Interviewer: The target is the T3SS negative regulator GrlR from Bradyrhizobium: MSAGDGAKAEEARVVNGLYIFDIEMRDGKRGQARGVVVLCDGRIMGGDSYFCYTGSYTFRNGKWRGDMIVNQHTEAVGRTLAFGGREVTCGFSGDYSAGGAEVEGMALVGKTSVTFTARLTLKDAM

The starting minibinder is: MTREEKIEKIVERLLEALLSGKMSIEEVGEFFSLILSPKEARKAMRLFLERLFKVSAFRYFYLIEEIEEIEREMEEEVQ

Predicted starting complex, target first:
Amino acid sequence: MSAGDGAKAEEARVVNGLYIFDIEMRDGKRGQARGVVVLCDGRIMGGDSYFCYTGSYTFRNGKWRGDMIVNQHTEAVGRTLAFGGREVTCGFSGDYSAGGAEVEGMALVGKTSVTFTARLTLKDAM
Amino acid sequence: MTREEKIEKIVERLLEALLSGKMSIEEVGEFFSLILSPKEARKAMRLFLERLFKVSAFRYFYLIEEIEEIEREMEEEVQ
């Protein structure tokens, strides 16, 4: 196991399970979103206090890429949210290894596109 | 939904975003490169550009220098 871990990290599968995510919108005003997602066999499903996240990913050579639709399920009074509206399209890519990921992405929110960064951490493997 | 159908839907969403001024042509290329492998991104961008030309040849040629640079960059990523 240990002898092949480095070589297999680029070919390792994404661990199916529950992840905590932290997203930071890079426009200087929409702020952050924190929540949970389940990753399972190329599918993404999850949410936080305001949004549902659904999508898919592919994984090859240590890199994972994917797309999501973000839908607001709960109104927020008097604050700007990271995503807003219905069927907000997002895309991302980054490095995945050992139950963690750091990614960059783009979200089509408001009247412009907004870039974001995010981190995922595995909390419970399926 | 098949992977091809998803990609076509994304192409349509990005075309709408470009035409409405929500995204630049460079951001469209960046989006494809984020979500797709280099070969798939080049194919998706080609489909996007075909549809852009059909909807508005004026917008296509107005952006021709940017389009050519993006295609060059994507070709380099494929190789």
């Amino acid at each position: 196991m240990s002898a092949g871990d480095g070589a297999k990290a680029e070919e390792a599968r994404v661990v199916n399970g529950l992840y905590i995510f932290d997203i930071e919108m890079r426009d200087g005003k929409r702020g952050q979103a924190r929540g949970v997602v389940v990753l399972c066999d190329g599918r993404i499903m999850g949410g936080d206090s305001y949004f549902c996240y659904t999508g898919s990913y592919t994984f090859r050579n240590g890199k994972w890429r994917g797309d999501m639709i973000v839908n607001q399920h709960t109104e927020a009074v008097g604050r700007t949210l990271a995503f807003g509206g219905r069927e907000v399209t997002c895309g991302f890519s980054g490095d995945y290894s050992a139950g963690g990921a750091e990614v960059e992405g783009m979200a089509l929110v408001g009247k412009t596109s907004v870039t974001f960064t995010a981190r995922l951490t595995l909390k419970d493997a399926m | 939904m098949t992977r091809e159908e998803k990609i076509e839907k994304i192409v349509e969403r990005l075309l709408e975003a470009l035409l409405s001024g929500k995204m630049s042509i460079e951001e469209v290329g960046e989006f494809f490169s984020l979500i797709l492998s280099p070969k798939e991104a080049r194919k998706a961008m080609r489909l996007f550009l075909e549809r852009l030309f059909k909807v508005s040849a004026f917008r296509y040629f107005y952006l021709i220098e940017e389009i050519e640079e993006i295609e060059r960059e994507m070709e380099e990523e494929v190789q």

Designer: All structures and outcomes here are computed predictions, not measurements, and real binding may differ.

Interviewer: What does K22→F do to the binder?

Designer: It underperforms the start by far in silico. Loop residue K22 rests against target L108 and T112 and makes a backbone hydrogen bond with S113. With phenylalanine no reliable pose emerges, so the cause is unclear.

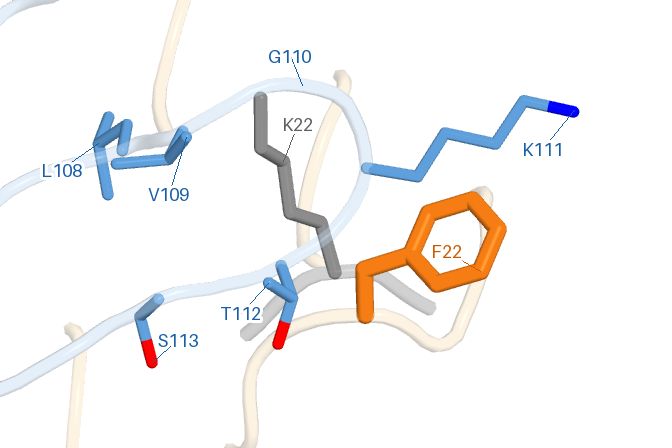
K22→F near target L108, T112 and S113, with the old side chain gray, the new one orange and target residues blue. Only one of the repeated predictions is pictured each time, with dashes for its possible hydrogen bonds; the text counts only contacts that most of the models share.

Interviewer: And R13→Y, in the first helix?

Designer: That also underperforms heavily. R13 touches target I69, forms a salt bridge with E87 and hydrogen-bonds to T89. Tyrosine leaves the placement uncertain, perhaps because it lacks the charge to pair with E87.

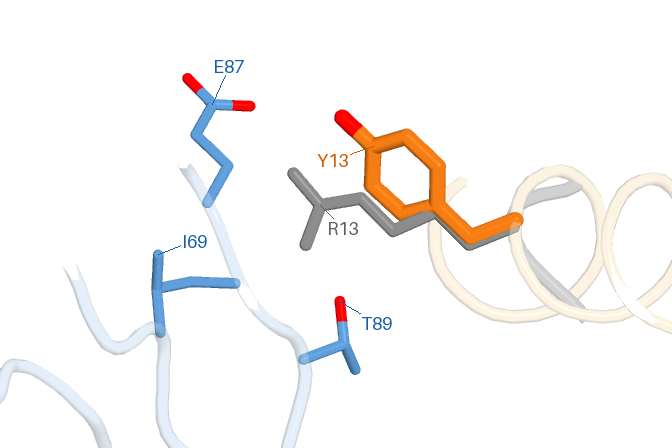
R13→Y laid onto the earlier pose, beside target I69, E87 and T89.

Interviewer: What about K6→R?

Designer: It outperforms the start in silico and becomes the running best. Arginine keeps lysine's hydrogen bond to target S56 and salt bridge with D67, and adds packing against G55 and S56. Its broad, flat tip probably covers this surface better.

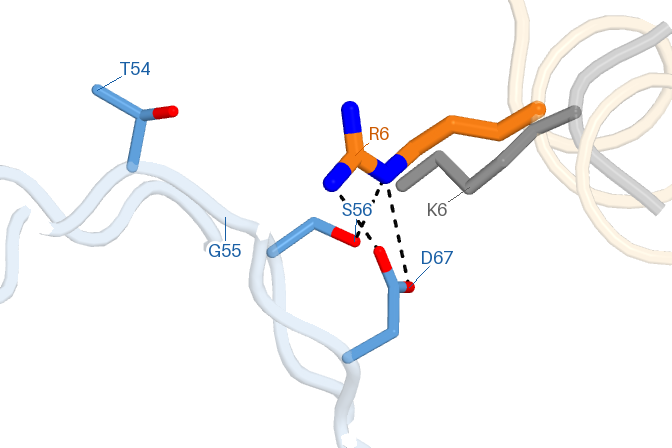
K6→R beside target G55, S56 and D67.

Interviewer: With R6 in place, how does L36→K fare?

Designer: It falls far below the running best. L36, in the loop after the second helix, hydrogen-bonds through its backbone to target R65. Lysine gives no dependable pose; repulsion from that arginine is one possibility.

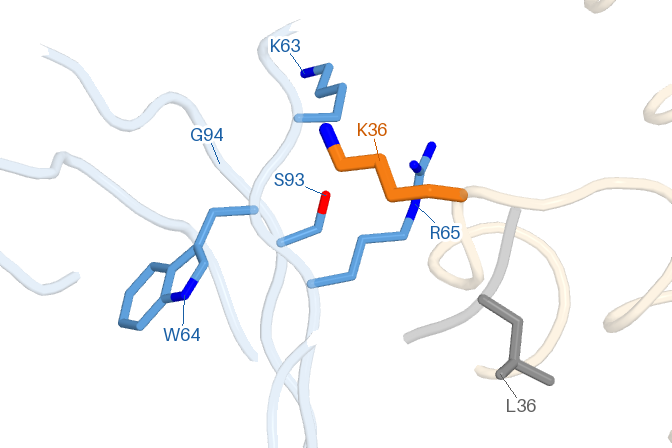
L36→K laid onto the earlier pose, near target K63 and R65.

Interviewer: And I35→W?

Designer: The design underperforms severely. I35, in the second helix, lies over target G66 and G91, where the lack of side chains lets a helix come close. Tryptophan may be too bulky there, and the docking becomes uncertain.

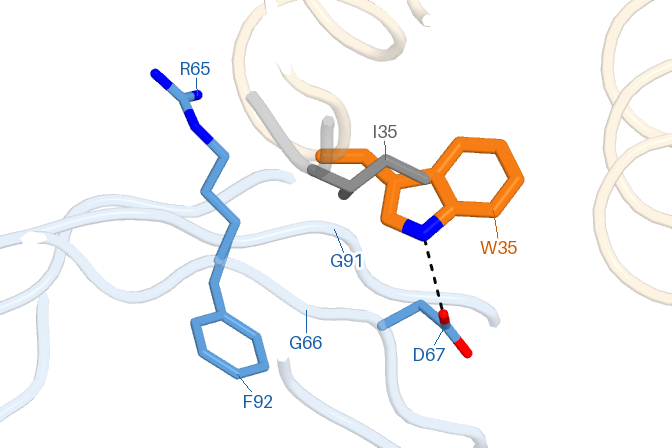
I35→W beside target G66 and G91.

Interviewer: What happens with L36→S?

Designer: It underperforms by a wide margin. Serine trades the bond to target R65 for hydrogen bonds to T58 and D67 and packing against S56 and Y57. The binder shifts, and although its K9 gains a salt bridge with target E87, its E27, L34 and I35 lose contact with target S113, G105 and G66, respectively. The gains seem to come at the second helix's expense.

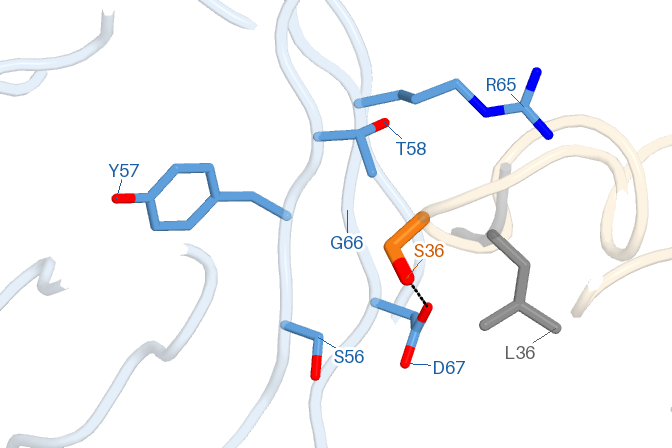
L36→S near target S56, T58 and D67, with the old binder laid onto the new pose.

Interviewer: How about F31→A?

Designer: In silico, it underperforms badly. The F31 ring reaches from the second helix across target T89, C90, G91, M106 and L108. A methyl group cannot cover that patch, which likely explains why no convincing complex appears.

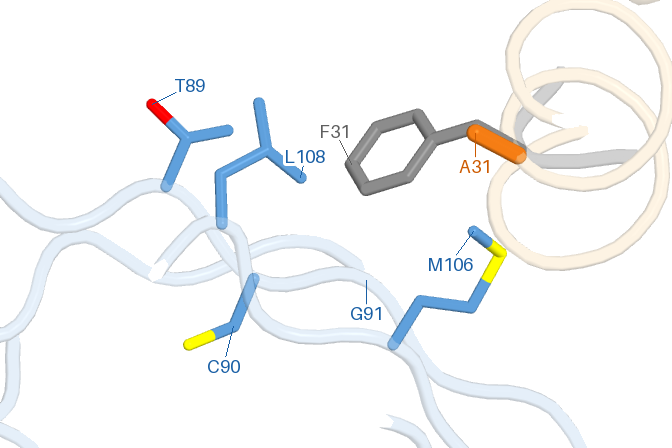
F31→A laid onto the earlier pose, facing target T89, G91 and M106.

Interviewer: And P38→D, in the third helix?

Designer: It greatly underperforms, with no trustworthy pose. P38 has no consistent target contact, so the interface doesn't explain this. Proline's rigidity might help shape the neighboring loop.

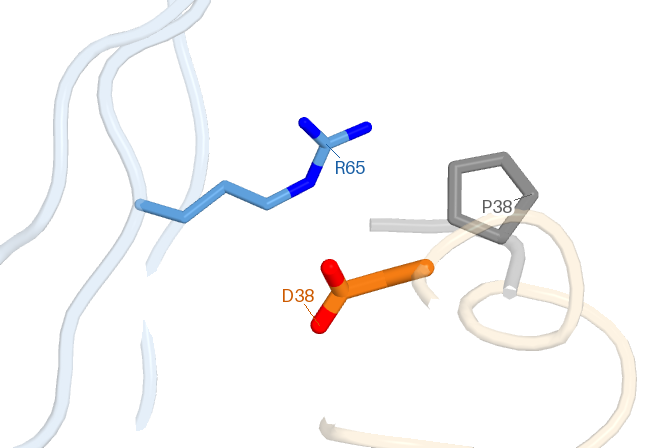
P38→D laid onto the earlier pose, near target R65.

Interviewer: What does L34→I do?

Designer: It underperforms sharply. Leucine, in the second helix, spans target G91, F92, S93, G105 and M106. Isoleucine keeps only F92 and adds a backbone hydrogen bond to R65. Branching nearer the backbone apparently fits less well, despite equal size.

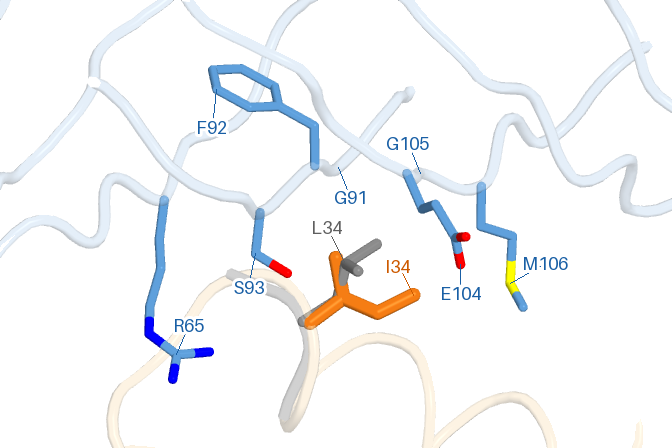
L34→I beside target R65, F92 and M106.

Interviewer: And S37→V?

Designer: This one plainly underperforms. Either loop residue merely grazes target R65, but with valine, binder L36 loses its backbone bond to that arginine. Valine may alter the loop's shape.

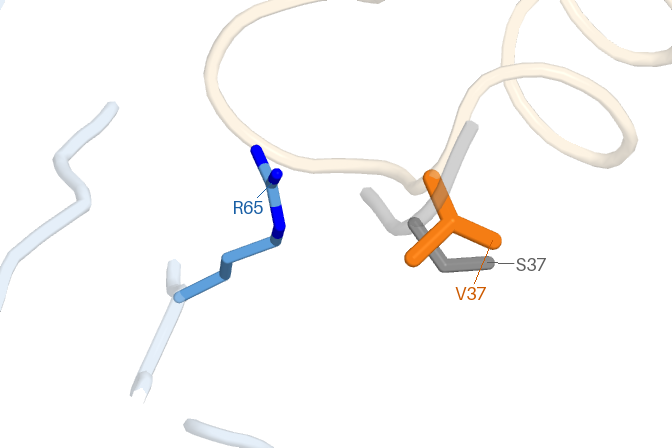
S37→V beside target R65.

Interviewer: What about M23→A?

Designer: It outperforms the running best and is carried forward with R6. Like methionine, alanine touches target L108 from the loop. Binder E27 now nestles against target S113 and bonds to its backbone, which may outweigh binder R6 leaving target G55 and binder R3 nearing the like-charged target R60.

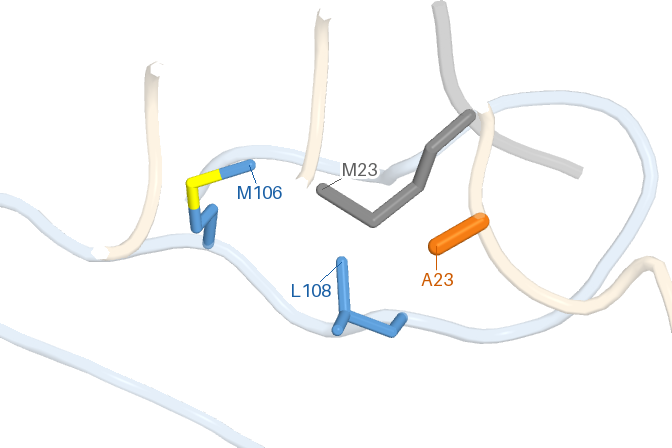
M23→A beside target M106 and L108.

Interviewer: How does I35→F fare?

Designer: It underperforms by a long way. Isoleucine's fit over target G66 and G91 gives way to an uncertain pose. As with tryptophan, an aromatic ring seems too large.

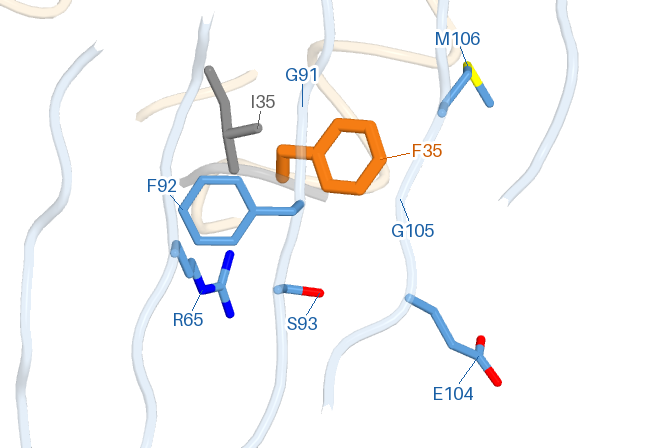
I35→F near target R65, G91 and F92.

Interviewer: And R13→Q + L34→Q?

Designer: Together they underperform drastically, with no clear placement. Glutamine cannot replace R13's salt bridge to target E87, and is polar where L34 covers the target patch around F92 and M106. Either change, or both, could be responsible.

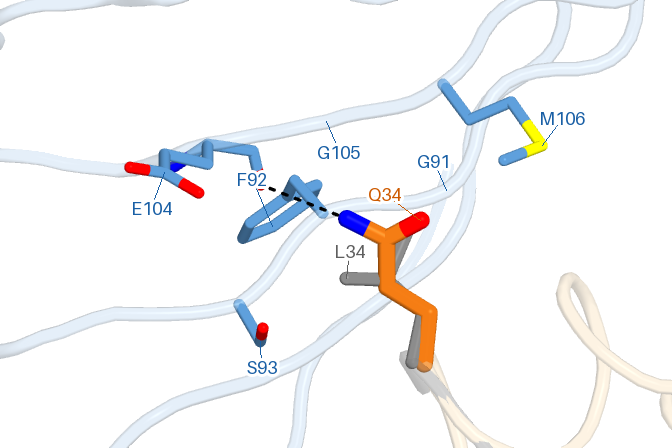
L34→Q beside target G91, F92 and M106.

Interviewer: What about L34→T alone?

Designer: It underperforms in silico. Of leucine's packing partners, threonine retains only target F92, though it and binder S33 gain backbone bonds to target R65. It is probably too short and polar to fill leucine's place.

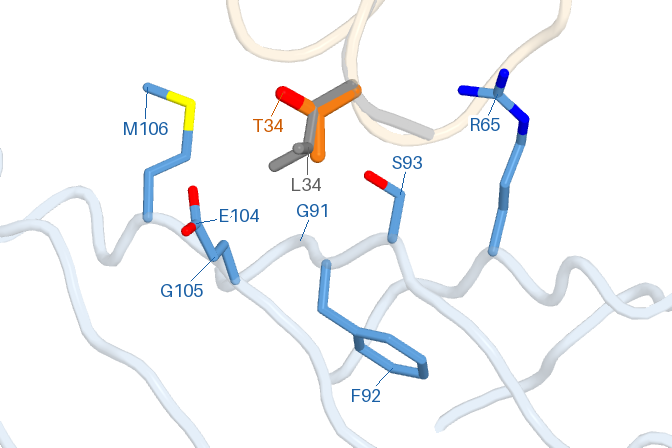
L34→T beside target R65, F92 and M106.

Interviewer: What comes of K22→G + L36→A?

Designer: The pair outperforms the running best, and both join R6 and A23. By now K22 only brushes the target and L36 scarcely reaches target R65. G22 makes a backbone-to-backbone bond with target S113, while the A36 and S33 backbones bond to target R65. Binder L14 and S20 meet target L108 and K111, as binder R13 and A23 leave target I69 and L108. Smaller residues may let both loops settle, but neither change can be credited alone.

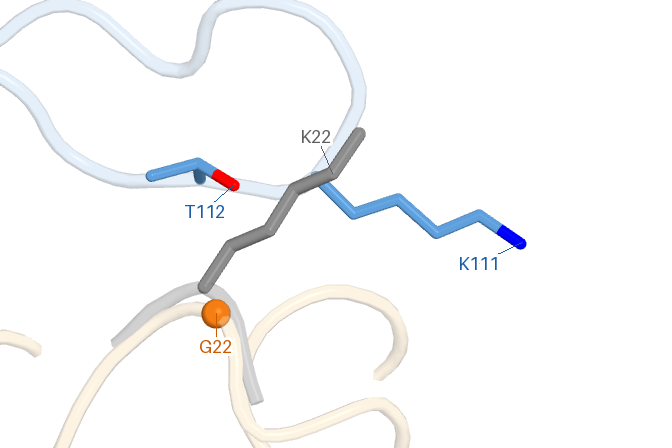
K22→G near target K111 and T112, with the old binder laid onto the new pose.

Interviewer: And R13→N + A36→D?

Designer: That design underperforms steeply. N13 still bonds to target T89 but loses E87. D36 leaves target R65 for S56, Y57, T58 and D67, bringing its negative charge close to that of D67. The second helix sheds the same contacts as with serine at 36. Both changes could contribute.

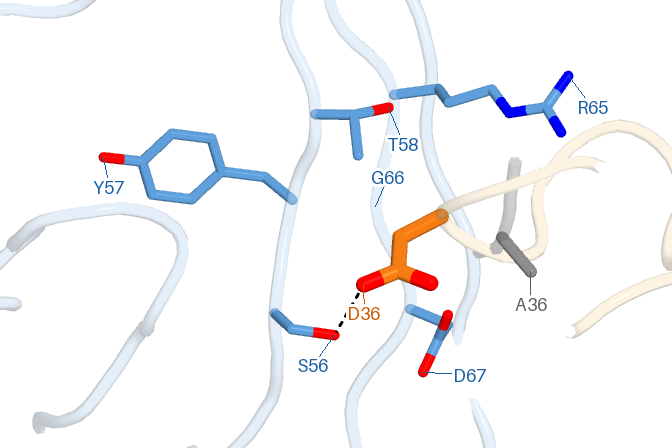
A36→D near target S56, T58 and D67, with the old binder laid onto the new pose.

Interviewer: What about E27→Q, in the second helix?

Designer: It underperforms by a large margin. Glutamine keeps the packing against target M106 and the hydrogen bond to S113, and binder L34 even gains target S93. The lost charge may matter, but the contacts don't show why.

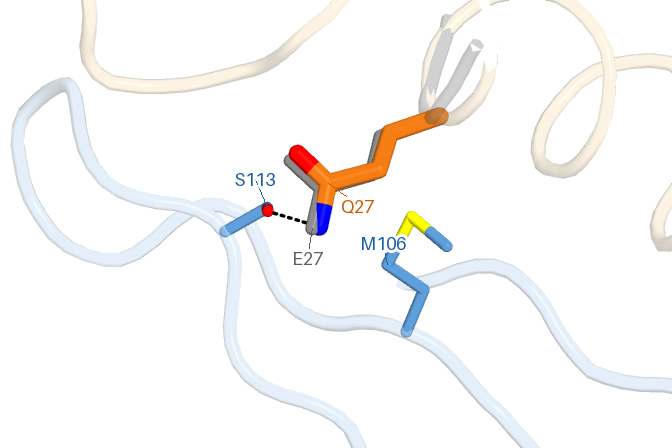
E27→Q beside target M106 and S113.

Interviewer: And E16→S?

Designer: In silico it underperforms strongly. E16, in the first helix, leans against K111 in a target loop, whereas serine makes no lasting contact. Glutamate's reach and opposite charge probably suit that lysine.

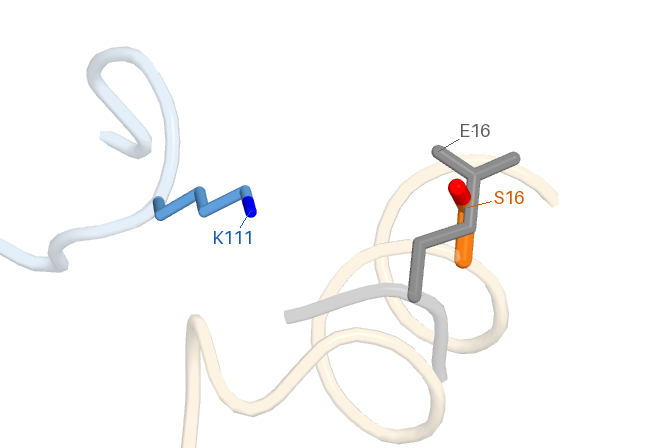
E16→S beside target K111.

Interviewer: How does A23→I fare?

Designer: It roughly matches the running best, so alanine stays. A23 now only skims target K111 and S113. Isoleucine presses against target T112 and S113, but binder G22 loses its backbone bond to S113, and the effects may cancel.

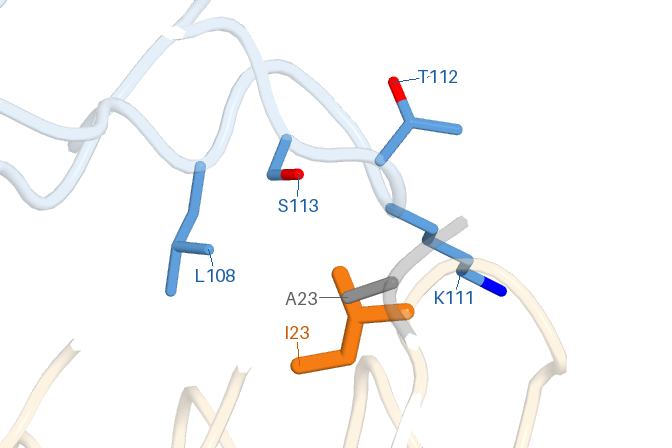
A23→I beside target K111, T112 and S113.

Interviewer: Which design is best overall?

Designer: K6→R + K22→G + M23→A + L36→A, which far outperforms the start in silico and has a confidently predicted interface. Its sequence is: MTREERIEKIVERLLEALLSGGASIEEVGEFFSLIASPKEARKAMRLFLERLFKVSAFRYFYLIEEIEEIEREMEEEVQ

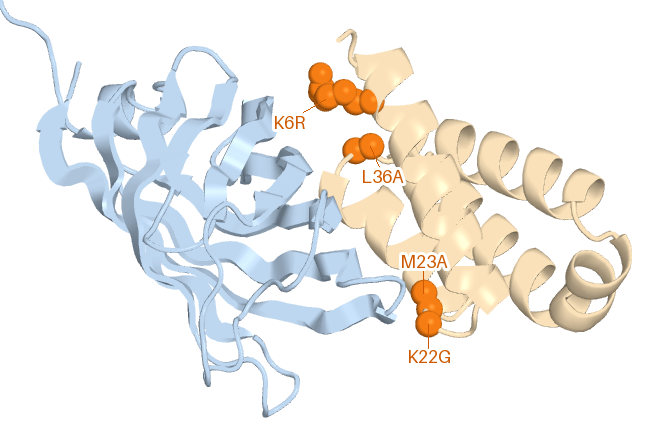
The final complex, with the target pale blue, the binder pale orange and side chains that differ from the start as orange spheres.

Interviewer: So what does this target want from a binder?

Designer: The predictions favor closely fitted hydrophobic side chains over the target's strands around G66, G91 and M106: the binder's F31, L34 and I35. Avoid shrinking 31, putting a beta-branched or polar residue at 34, or an aromatic one at 35.

Around that core, they favor arginines at binder positions 6 and 13, facing target D67 and E87, and glutamates at 16 and 27, facing target K111 and S113.

In the binder's loops, they favor G22 together with A36, whose backbones bond to target S113 and R65, and alanine or isoleucine at 23. Keep the binder's S37 and P38, and avoid phenylalanine at 22 and charged or polar residues at 36, even when they add contacts.